# A nanobody against a bacterial DUF1801 domain-containing protein

The nanobody covered a patch of strands and flanking loops on its target, a bacterial DUF1801 domain-containing protein. Tyrosines dominated this surface, with small polar side chains and lysines around them. Every structure and every change in binding described here was computed, not measured.

Target sequence: MKAVAVSVDAYITGFPPATQAVLKQLRSVINTTARQAEEKISYGMPAFILHGKNLLYYAGYKNHVALYAIPNVKEFQKDYSKYKTSGKGTIQFPLDKPLPVTLIKRIVKYRIQQLTPKP

Starting nanobody: QVQLVESGGGLVQAGGSLRLSCTASGYTVDTFLDAWYRQAPGKERELVAAIVDGDYTPYADSVKGRFTISRDNTKNTVSLQMDSLKPEDTAVYYCNAEDYSSDDPDVEDFWGQGTQVTVSS

Co-folded model of the target and the binder:
């Protein structure tokens, strides 16, 4: 079990270098896609907050990183089938393969739309 | 309306065990995030344990190896098994849940009323 970190930077620093690199890349992709989102630690892991609501969470593991609160909709079902998922709101990305940056950006954009009130 | 009901608190001797339970009504069976927090007198509320989508289960350093969070979807209940209790575990324990799986994209935090755990030396 990993200690609960006080900041996203501290959280990432607690991992081996290979995991840190992938966590930093994941963080950057989300941050640049959701520029208005705020970062904090929520439930012992990094979270992005948009409009006072949870946009996405992520966590590091020995051999993968995970992204939480992903959309569970038809549009992504084929893309998700390439990865280990919970069938609900979790997707895992193995450390020994490149992150699917385009897919992650699409996930983030979809979540932004879900959290944005319609006029 | 979601309601969280905590149970299982009480007075216990150091080295003893307690099991806290938190039952939700109005939830879908597939809640996304469940957690236990605690607040000791004069201290800020701190995360004790969480369970995220049945996958990620972070624990505070101070309880690691002694406490276990689990969820029973058939009873819509989140439990905290507390073993090897110490006087410093004395606090009000709160359950917390988030449900993002509804048709409403807003994520709402729900909190229980709290249950007192007192560990005597």
């Amino acid at each position: 079990m990993k200690a609960v970190a006080v900041s996203v930077d501290a959280y990432i620093t607690g991992f081996p270098p290979a995991t840190q690199a992938v966590l930093k890349q994941l963080r950057s992709v989300i941050n640049t896609t959701a520029r208005q989102a705020e970062e904090k630690i929520s439930y012992g892991m990094p979270a992005f907050i948009l409009h006072g609501k949870n946009l996405l969470y992520y966590a590091g593991y020995k051999n993968h990183v995970a992204l939480y609160a992903i959309p569970n909709v038809k549009e992504f079902q084929k893309d998700y089938s390439k990865y280990k998922t919970s069938g609900k709101g979790t997707i895992q990305f193995p450390l020994d393969k490149p992150l699917p940056v385009t897919l992650i950006k699409r996930i983030v954009k979809y979540r932004i739309q879900q959290l944005t009130p319609k006029p | 309306q979601v309601q969280l009901v905590e149970s299982g608190g009480g007075l216990v001797q150091a080295g003893g065990s307690l099991r806290l339970s938190c039952t939700a009504s109005g939830y879908t069976v597939d809640t996304f995030l469940d957690a236990w927090y605690r607040q000791a007198p004069g201290k800020e509320r701190e995360l004790v344990a969480a369970i995220v989508d049945g996958d990620y289960t972070p624990y505070a350093d101070s309880v690691k190896g002694r406490f276990t969070i689990s969820r029973d979807n058939t009873k819509n209940t989140v439990s905290l098994q507390m073993d090897s209790l110490k006087p410093e575990d004395t606090a009000v324990y709160y359950c917390n849940a988030e449900d993002y799986s509804s048709d409403d994209p807003d994520v709402e935090d729900f909190w229980g009323q709290g249950t007192q755990v007192t560990v005597s030396s």

Numbering is sequential along each chain and follows no antibody scheme. At the start, binder L33, A35, L47, A50, N96 and E98 surrounded target Y43. CDR2 lay across target M45, Y61 and Y68 and reached K88, while CDR3 extended to target K53. Each round mutated the best design so far, the template, and was compared with it.

## CDR2 and the tyrosine face

Round 1 made P58L, and predicted binding was worse than the template's. The proline had only grazed target Y43, and the leucine variant could not be placed reliably. So slight a contact explains little, though leucine may have been too bulky.

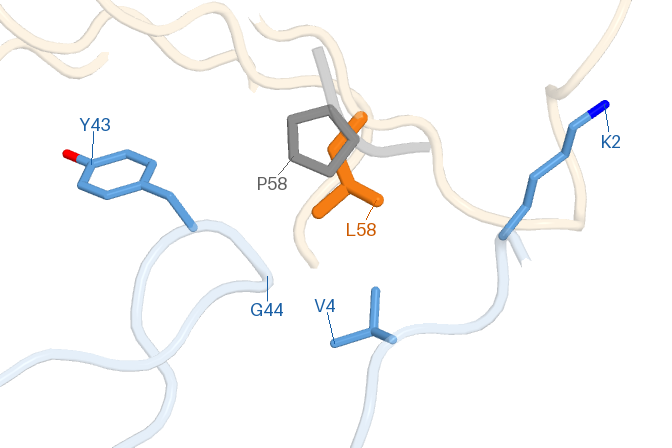
P58L near target K2, V4, Y43 and G44, with the old side chain gray, the new one orange and target residues blue. Throughout, dashed lines are the polar contacts of just the one model drawn; the description keeps to bonds found in a majority of the models.

Round 2 combined V52A, E98D and D106S, and the modelling suggested poorer binding. In the template, V52 had rested on target M45 and Y68, E98 had hydrogen-bonded to target Y43, N54 and Y57, and D106 had formed a salt bridge with target K53. All three were shortened together and no convincing complex emerged, so the blame could not be divided.

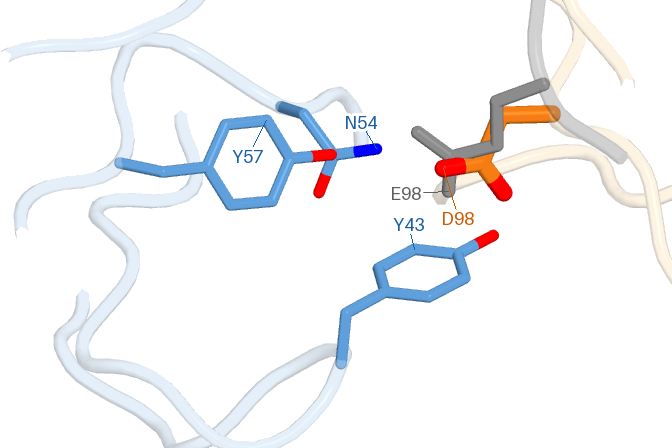
E98D laid onto the template's pose, beside target Y43, N54 and Y57.

With V52K, Y56I and V107S in round 3, predicted affinity was lost. Lysine brought a charge to where V52 had met target M45 and Y68. Isoleucine removed a ring that had lain against target M45 and Y61, along with a hydroxyl able to bond to the target's G44 backbone. Binder V107 had been peripheral. Either CDR2 mutation could have hurt, but the variant's placement was uncertain.

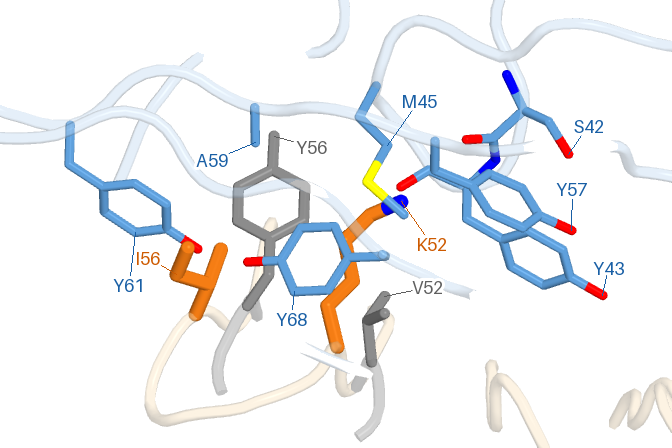
Y56I and V52K laid onto the template's pose, near target M45, Y61 and Y68.

My read on G54D, in round 4, was a probable gain in predicted affinity, and it became the template. Neither glycine nor aspartate held a steady target contact. Elsewhere, binder D55 settled against target Y61, while binder F32 left target Y68 and G89 and binder D53 stopped leaning on target K88. These contacts do not explain the gain; replacing a flexible glycine may have changed the loop's preferred shape.

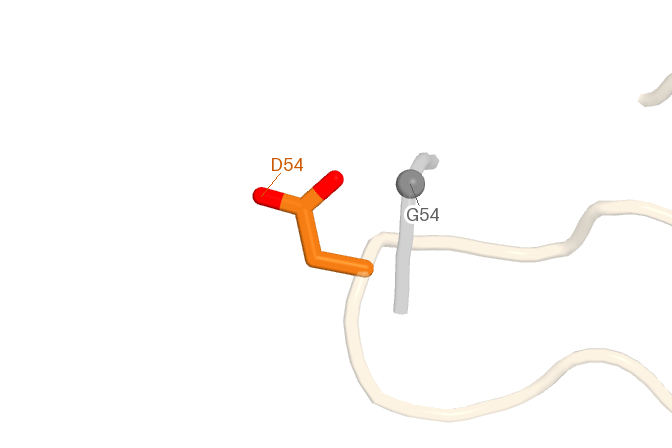
G54D with the old binder laid onto the new pose and no target residue close enough to draw.

## The rim around target Y43 and Y57

Round 5 brought L33G, D53T, D55L and Y100E, and computed affinity declined from the template, leaving no dependable pose. Binder L33 had covered target Y43, M45 and Y57, and binder Y100 had lain on target A69 and G89. In CDR2, D53 had by then bonded to target Y61 and Y68, with D55 against the first of those rings. Giving up so much nonpolar surface in CDR1 and CDR3 was one plausible cost.

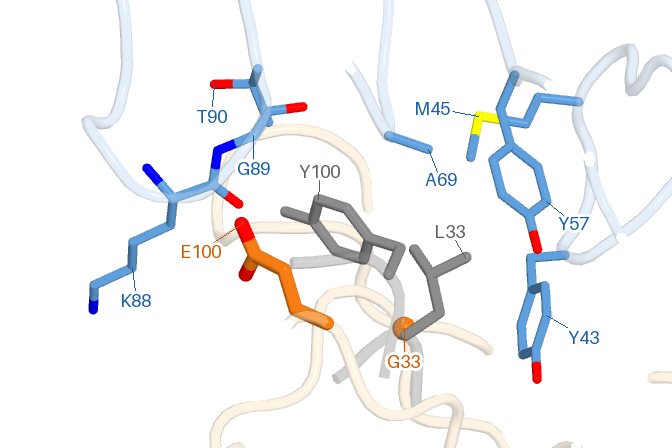
Y100E and L33G laid onto the template's pose, near target Y43, M45, Y57, A69 and G89.

Round 6 made Y56P, E98S, Y100N and D106T, and predicted binding was far worse. Two binder rings went, one from target G44, A59 and Y61, the other from target A69 and G89. So did the acids that had engaged target N54, Y57 and K53. No trustworthy complex resulted, probably because several supports were removed at once.

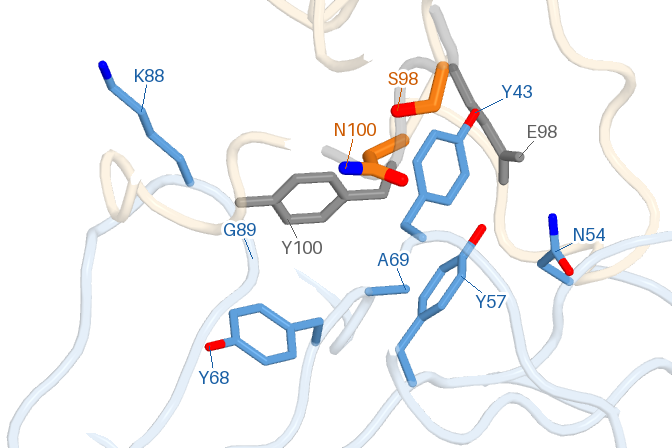
Y100N and E98S laid onto the template's pose, near target Y43, N54, Y57, A69 and G89.

Modelling L33Q, Y56H, E98D and D106N in round 7 suggested much poorer binding. Glutamine put a polar amide where leucine had touched target Y43, M45 and Y57, and asparagine removed the charge paired with target K53. The other two mutations shortened side chains facing target Y61 and Y57. Without a settled pose, I could not tell which mattered.

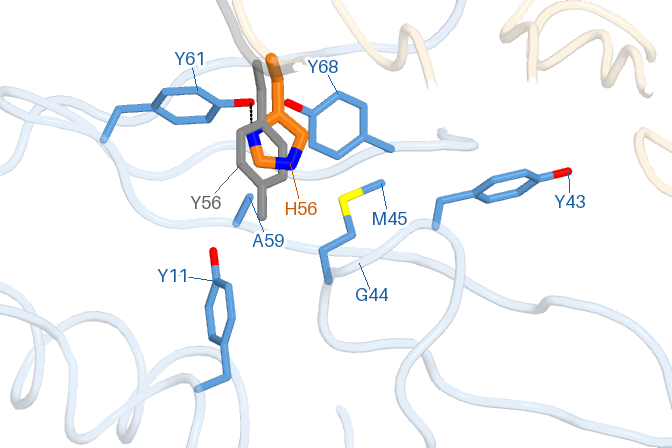
Y56H among target Y11, G44, M45, A59 and Y61.

As a result of F32I, P58A and E98D in round 8, predicted affinity was gained, and all three entered the template. Binder I32 packed against target Y68, K88 and G89, where phenylalanine had no longer held on. Binder D98 lacked glutamate's bond to target N54 but kept the one to Y57 and added a backbone hydrogen bond with target Y43. Binder A58 only brushed target G44, on which proline had rested. The credit was shared, although E98D, part of two losing sets, was evidently acceptable here.

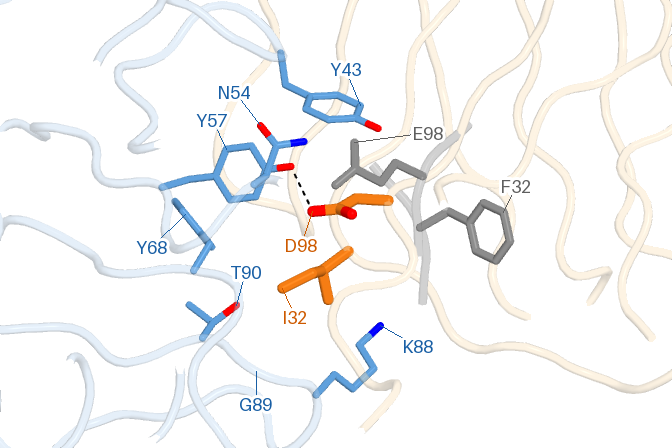
E98D and F32I with target Y43, N54, Y57, Y68, K88 and G89.

For T57V, N96Y and D109T in round 9, my read was a large loss in predicted affinity, with no reliable placement. Binder T57 and D109 had hardly reached the target, whereas N96 had both packed against target Y43 and hydrogen-bonded to it. I suspected that a tyrosine crowded this already enclosed ring, though it was not tested alone.

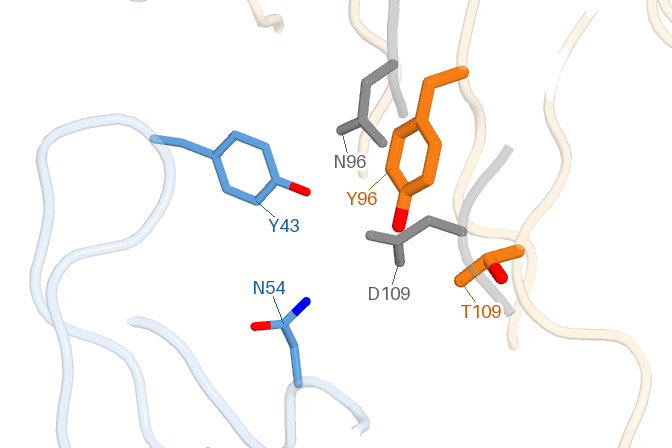
N96Y and D109T beside target Y43 and N54.

## From target K53 across to Y68

Round 10 tried D30E, T57W, A58L and P105T, and computed affinity fell far below the template's. Binder D30 had leaned on target K88, and binder P105 had made a backbone hydrogen bond with target K53. Binder T57 and A58 had skimmed the target's N-terminus, where larger replacements may not have fitted. That would agree with round 1, but the pose was too uncertain to confirm it.

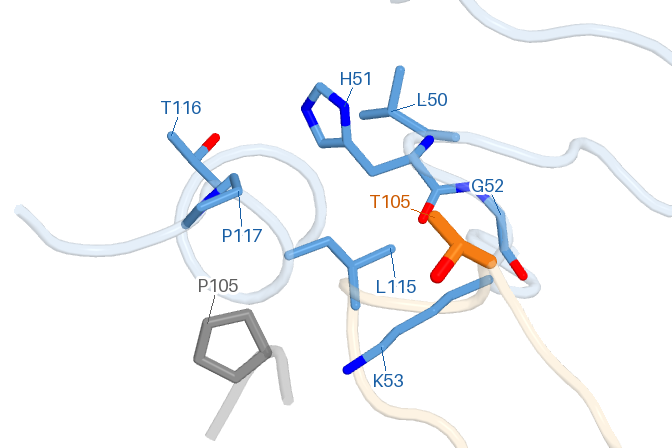
P105T laid onto the template's pose, near target H51, G52, K53 and L115.

Round 11 made L33I, D55G, S101L and E108Y; predicted binding was better, and the set was carried forward. Binder I33 kept leucine's packing on target Y43 and Y57. The new Y108 lay against target K53, whose long aliphatic stem suits an aromatic ring, while binder L101 made no lasting contact. Glycine gave up D55's packing on target Y61 and bond to target Q92, but neighbouring binder D54 now hydrogen-bonded to target Y61 and Y68. Perhaps glycine let the loop turn that aspartate inward.

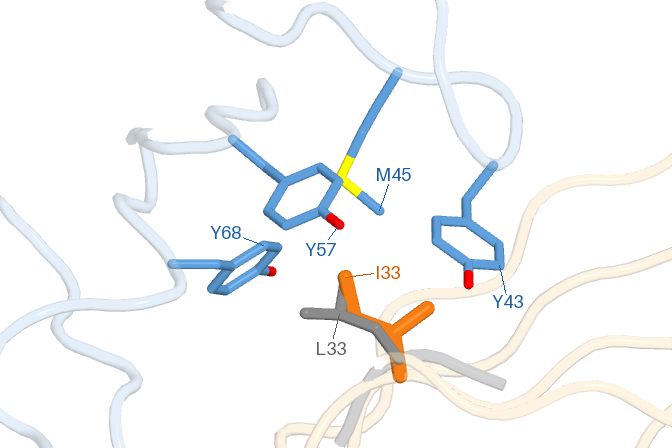
L33I among target Y43, M45, Y57 and Y68.

Calculations on V52A, D106S, V107N and D109I in round 12 suggested much poorer binding and gave no clear pose. Only V52 had made a firm contact, with target Y68. Binder D109 had grazed target Y43, and the other two had touched nothing consistently. The contacts do not account for so large a drop.

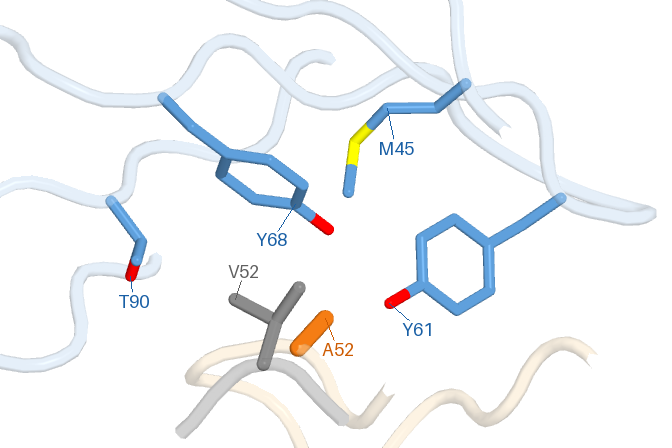
V52A laid onto the template's pose, near target M45, Y61, Y68 and T90.

## The CDR2 turn and the interface margins

With A50V, D53H, D54Y and Y56L in round 13, much predicted affinity was lost, and the nanobody shifted. Binder D54 had bonded to target Y61, Y68 and Q92; its replacement lay on target S86 and K88 instead. Binder H53 traded a bond to target S86 for packing on K88. Binder L56 abandoned tyrosine's contacts with target Y11, M45, A59 and Y61, and binder V50 scarcely met target Y43. Dismantling CDR2's hydrogen bonds was the likely cost.

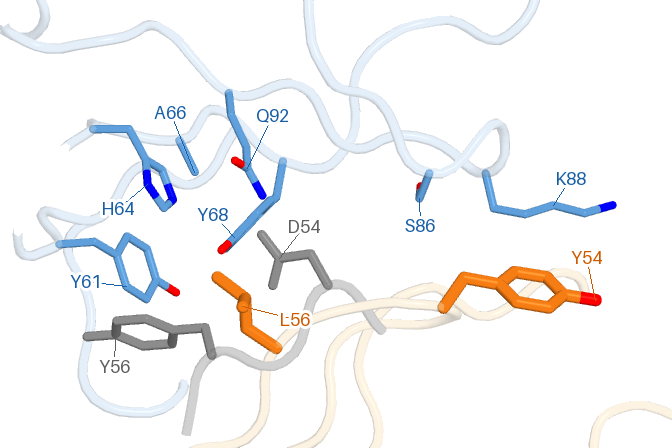
Y56L and D54Y with target Y61, Y68, S86, K88 and Q92.

I read D54I, alone in round 14, as a large loss in predicted affinity. Isoleucine packed against target S86 and T90 but could not replace aspartate's hydrogen bonds to target Y61, Y68 and Q92. Binder Y56 also lost its bonds with target Y11 and Y61. Two hydroxyls and an amide make good partners for a carboxylate, which probably helped seat the whole turn.

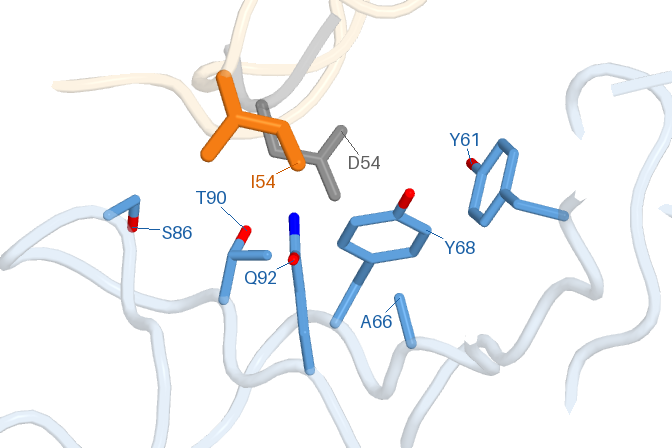
D54I among target Y61, Y68, S86, T90 and Q92.

Round 15 introduced D30S, D103S and D109I, and computed affinity showed no real departure from the template, which was retained. None of these aspartates had been firmly engaged, and their replacements at most brushed the target. Binder Y108 gained bonds to the target backbone at G52 and N54, while binder D54 lost its bond to target Q92. These marginal charges appeared dispensable.

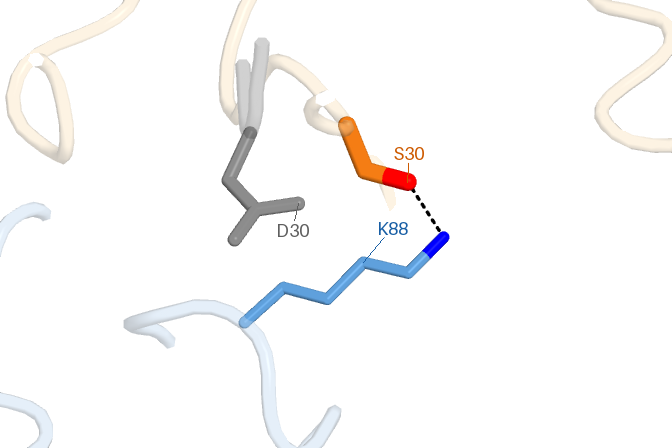
D30S beside target K88.

Round 16 made G55Y, and predicted binding was far worse than the template's. Tyrosine, like glycine, merely skimmed target Y61. Despite some new contacts elsewhere, binder D54 lost its bond to that ring, and binder I32 came off target Y68 and G89. I inferred that a bulky residue distorted the turn while offering little packing of its own.

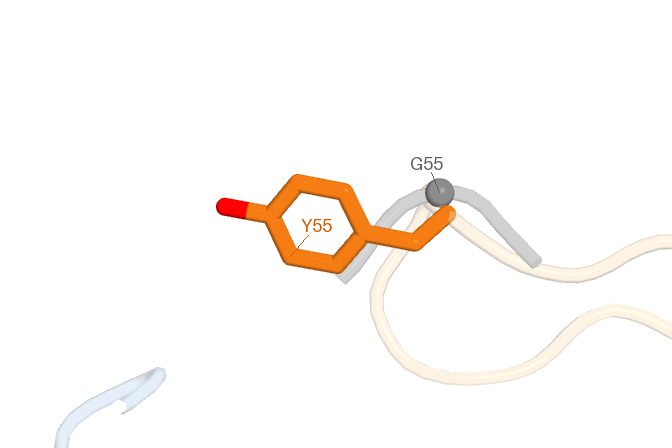
G55Y, with no target residue close enough to draw.

Modelling Y56F, P105G and D109S in round 17 suggested much poorer binding. Phenylalanine preserved the packing on target M45, A59 and Y61 but lost the hydrogen bonds with target Y11 and Y61. Binder G105 found a backbone bond with target R111, and binder S109 stayed marginal. Binder I32 and D54 also lost contacts with target Y68 and Q92, respectively. The missing hydroxyl or a floppier CDR3 could each have contributed.

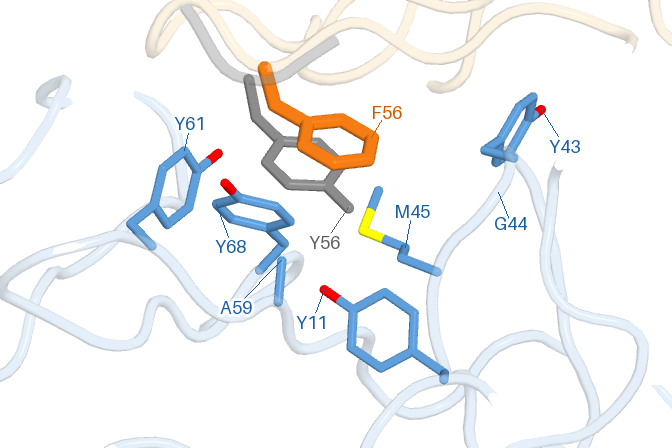
Y56F among target Y11, M45, A59 and Y61.

As a result of D53N, G55N, Y56M and S102R in round 18, predicted affinity dropped. Binder N53 kept the bond to target S86 and added one to the K88 backbone, but methionine retained only tyrosine's packing on target Y61. Binder N55 and R102 had no stable partners, and binder D54 again lost its bond to target Y61. A less well seated turn seemed the likeliest explanation.

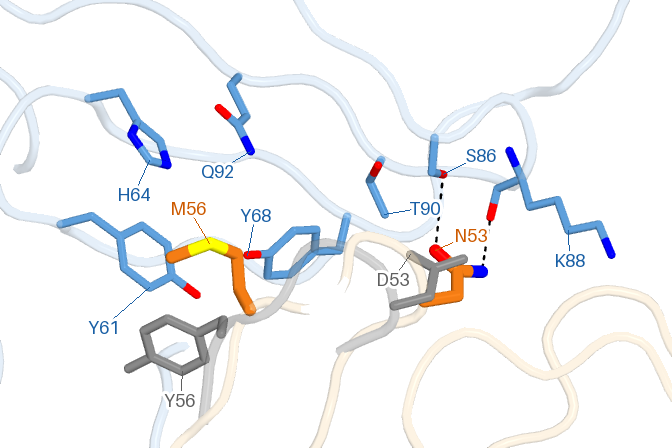
Y56M and D53N with target Y61, H64, Y68, S86 and K88.

My read on V52A, Y56H, V107R and D109I in round 19 was a probable gain in predicted affinity, and all four were kept. Histidine relinquished target Y11, M45 and A59, stayed against target Y61, and both packed with and hydrogen-bonded to target H64. Binder A52 still reached target Y68, while R107 and I109 made little or no contact. Binder D53 gained bonds to target T90 and the G89 backbone, although binder D54 lost its bond to target Y61, so that bond was apparently not essential. Three of these mutations had appeared in losing sets, which suggests that their surroundings mattered.

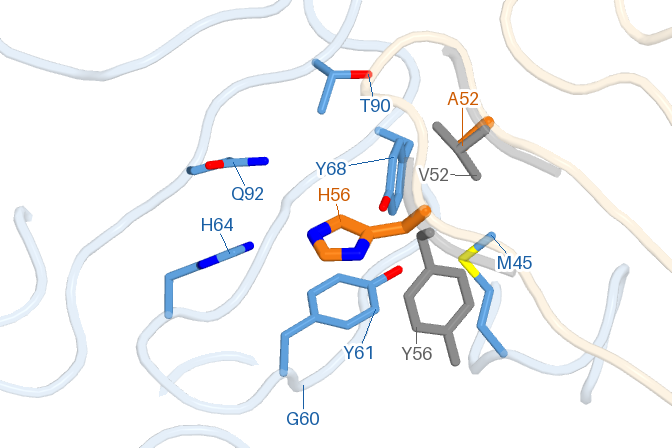
Y56H and V52A with target Y61, H64, Y68 and T90.

## The whole interface

Round 19 gave the best design, predicted to bind far better than the start. It carried G54D from round 4; F32I, P58A and E98D from round 8; L33I, D55G, S101L and E108Y from round 11; and V52A, Y56H, V107R and D109I.

Final nanobody: QVQLVESGGGLVQAGGSLRLSCTASGYTVDTIIDAWYRQAPGKERELVAAIADDGHTAYADSVKGRFTISRDNTKNTVSLQMDSLKPEDTAVYYCNADDYLSDDPDRYIFWGQGTQVTVSS

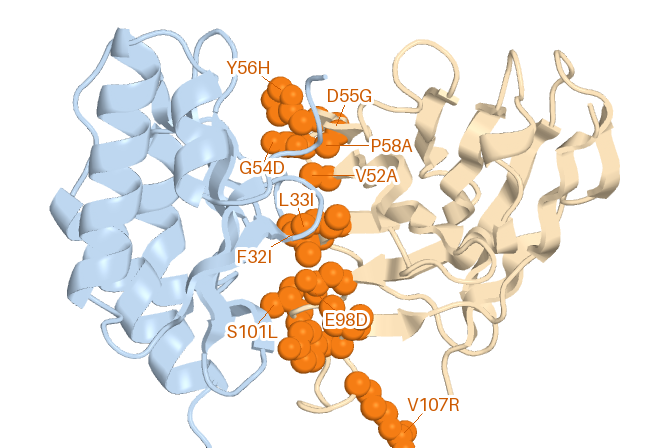
The final complex, with the target pale blue, the binder pale orange and side chains that differ from the start as orange spheres.

The predictions favored enclosing target Y43 with nonpolar and aromatic surface, supplied by binder I33, A35, Y37, L47 and A50. Short polar side chains completed that site, with binder N96 bonding to target Y43 and binder D98 to target Y57. On the flanks, the favored design placed aliphatic I32 on target Y68 and G89, aromatic Y100 on target A69, I70 and G89, and aromatic Y108 along target K53. None of these positions was tested alone.

In CDR2, the predictions favored a small nonpolar residue at 52 and aspartates at 53 and 54, facing the hydrogen-bond donors of target Y68, S86, T90 and Q92. They also favored glycine at 55 and a ring able to hydrogen-bond, tyrosine or histidine, at 56. Single mutations gave the clearest warnings, against isoleucine at binder position 54, tyrosine at 55 and leucine at 58. Combined mutations argued more tentatively against bulk at 96, glycine or a polar residue at 33, and removing the ring at 56 or 100.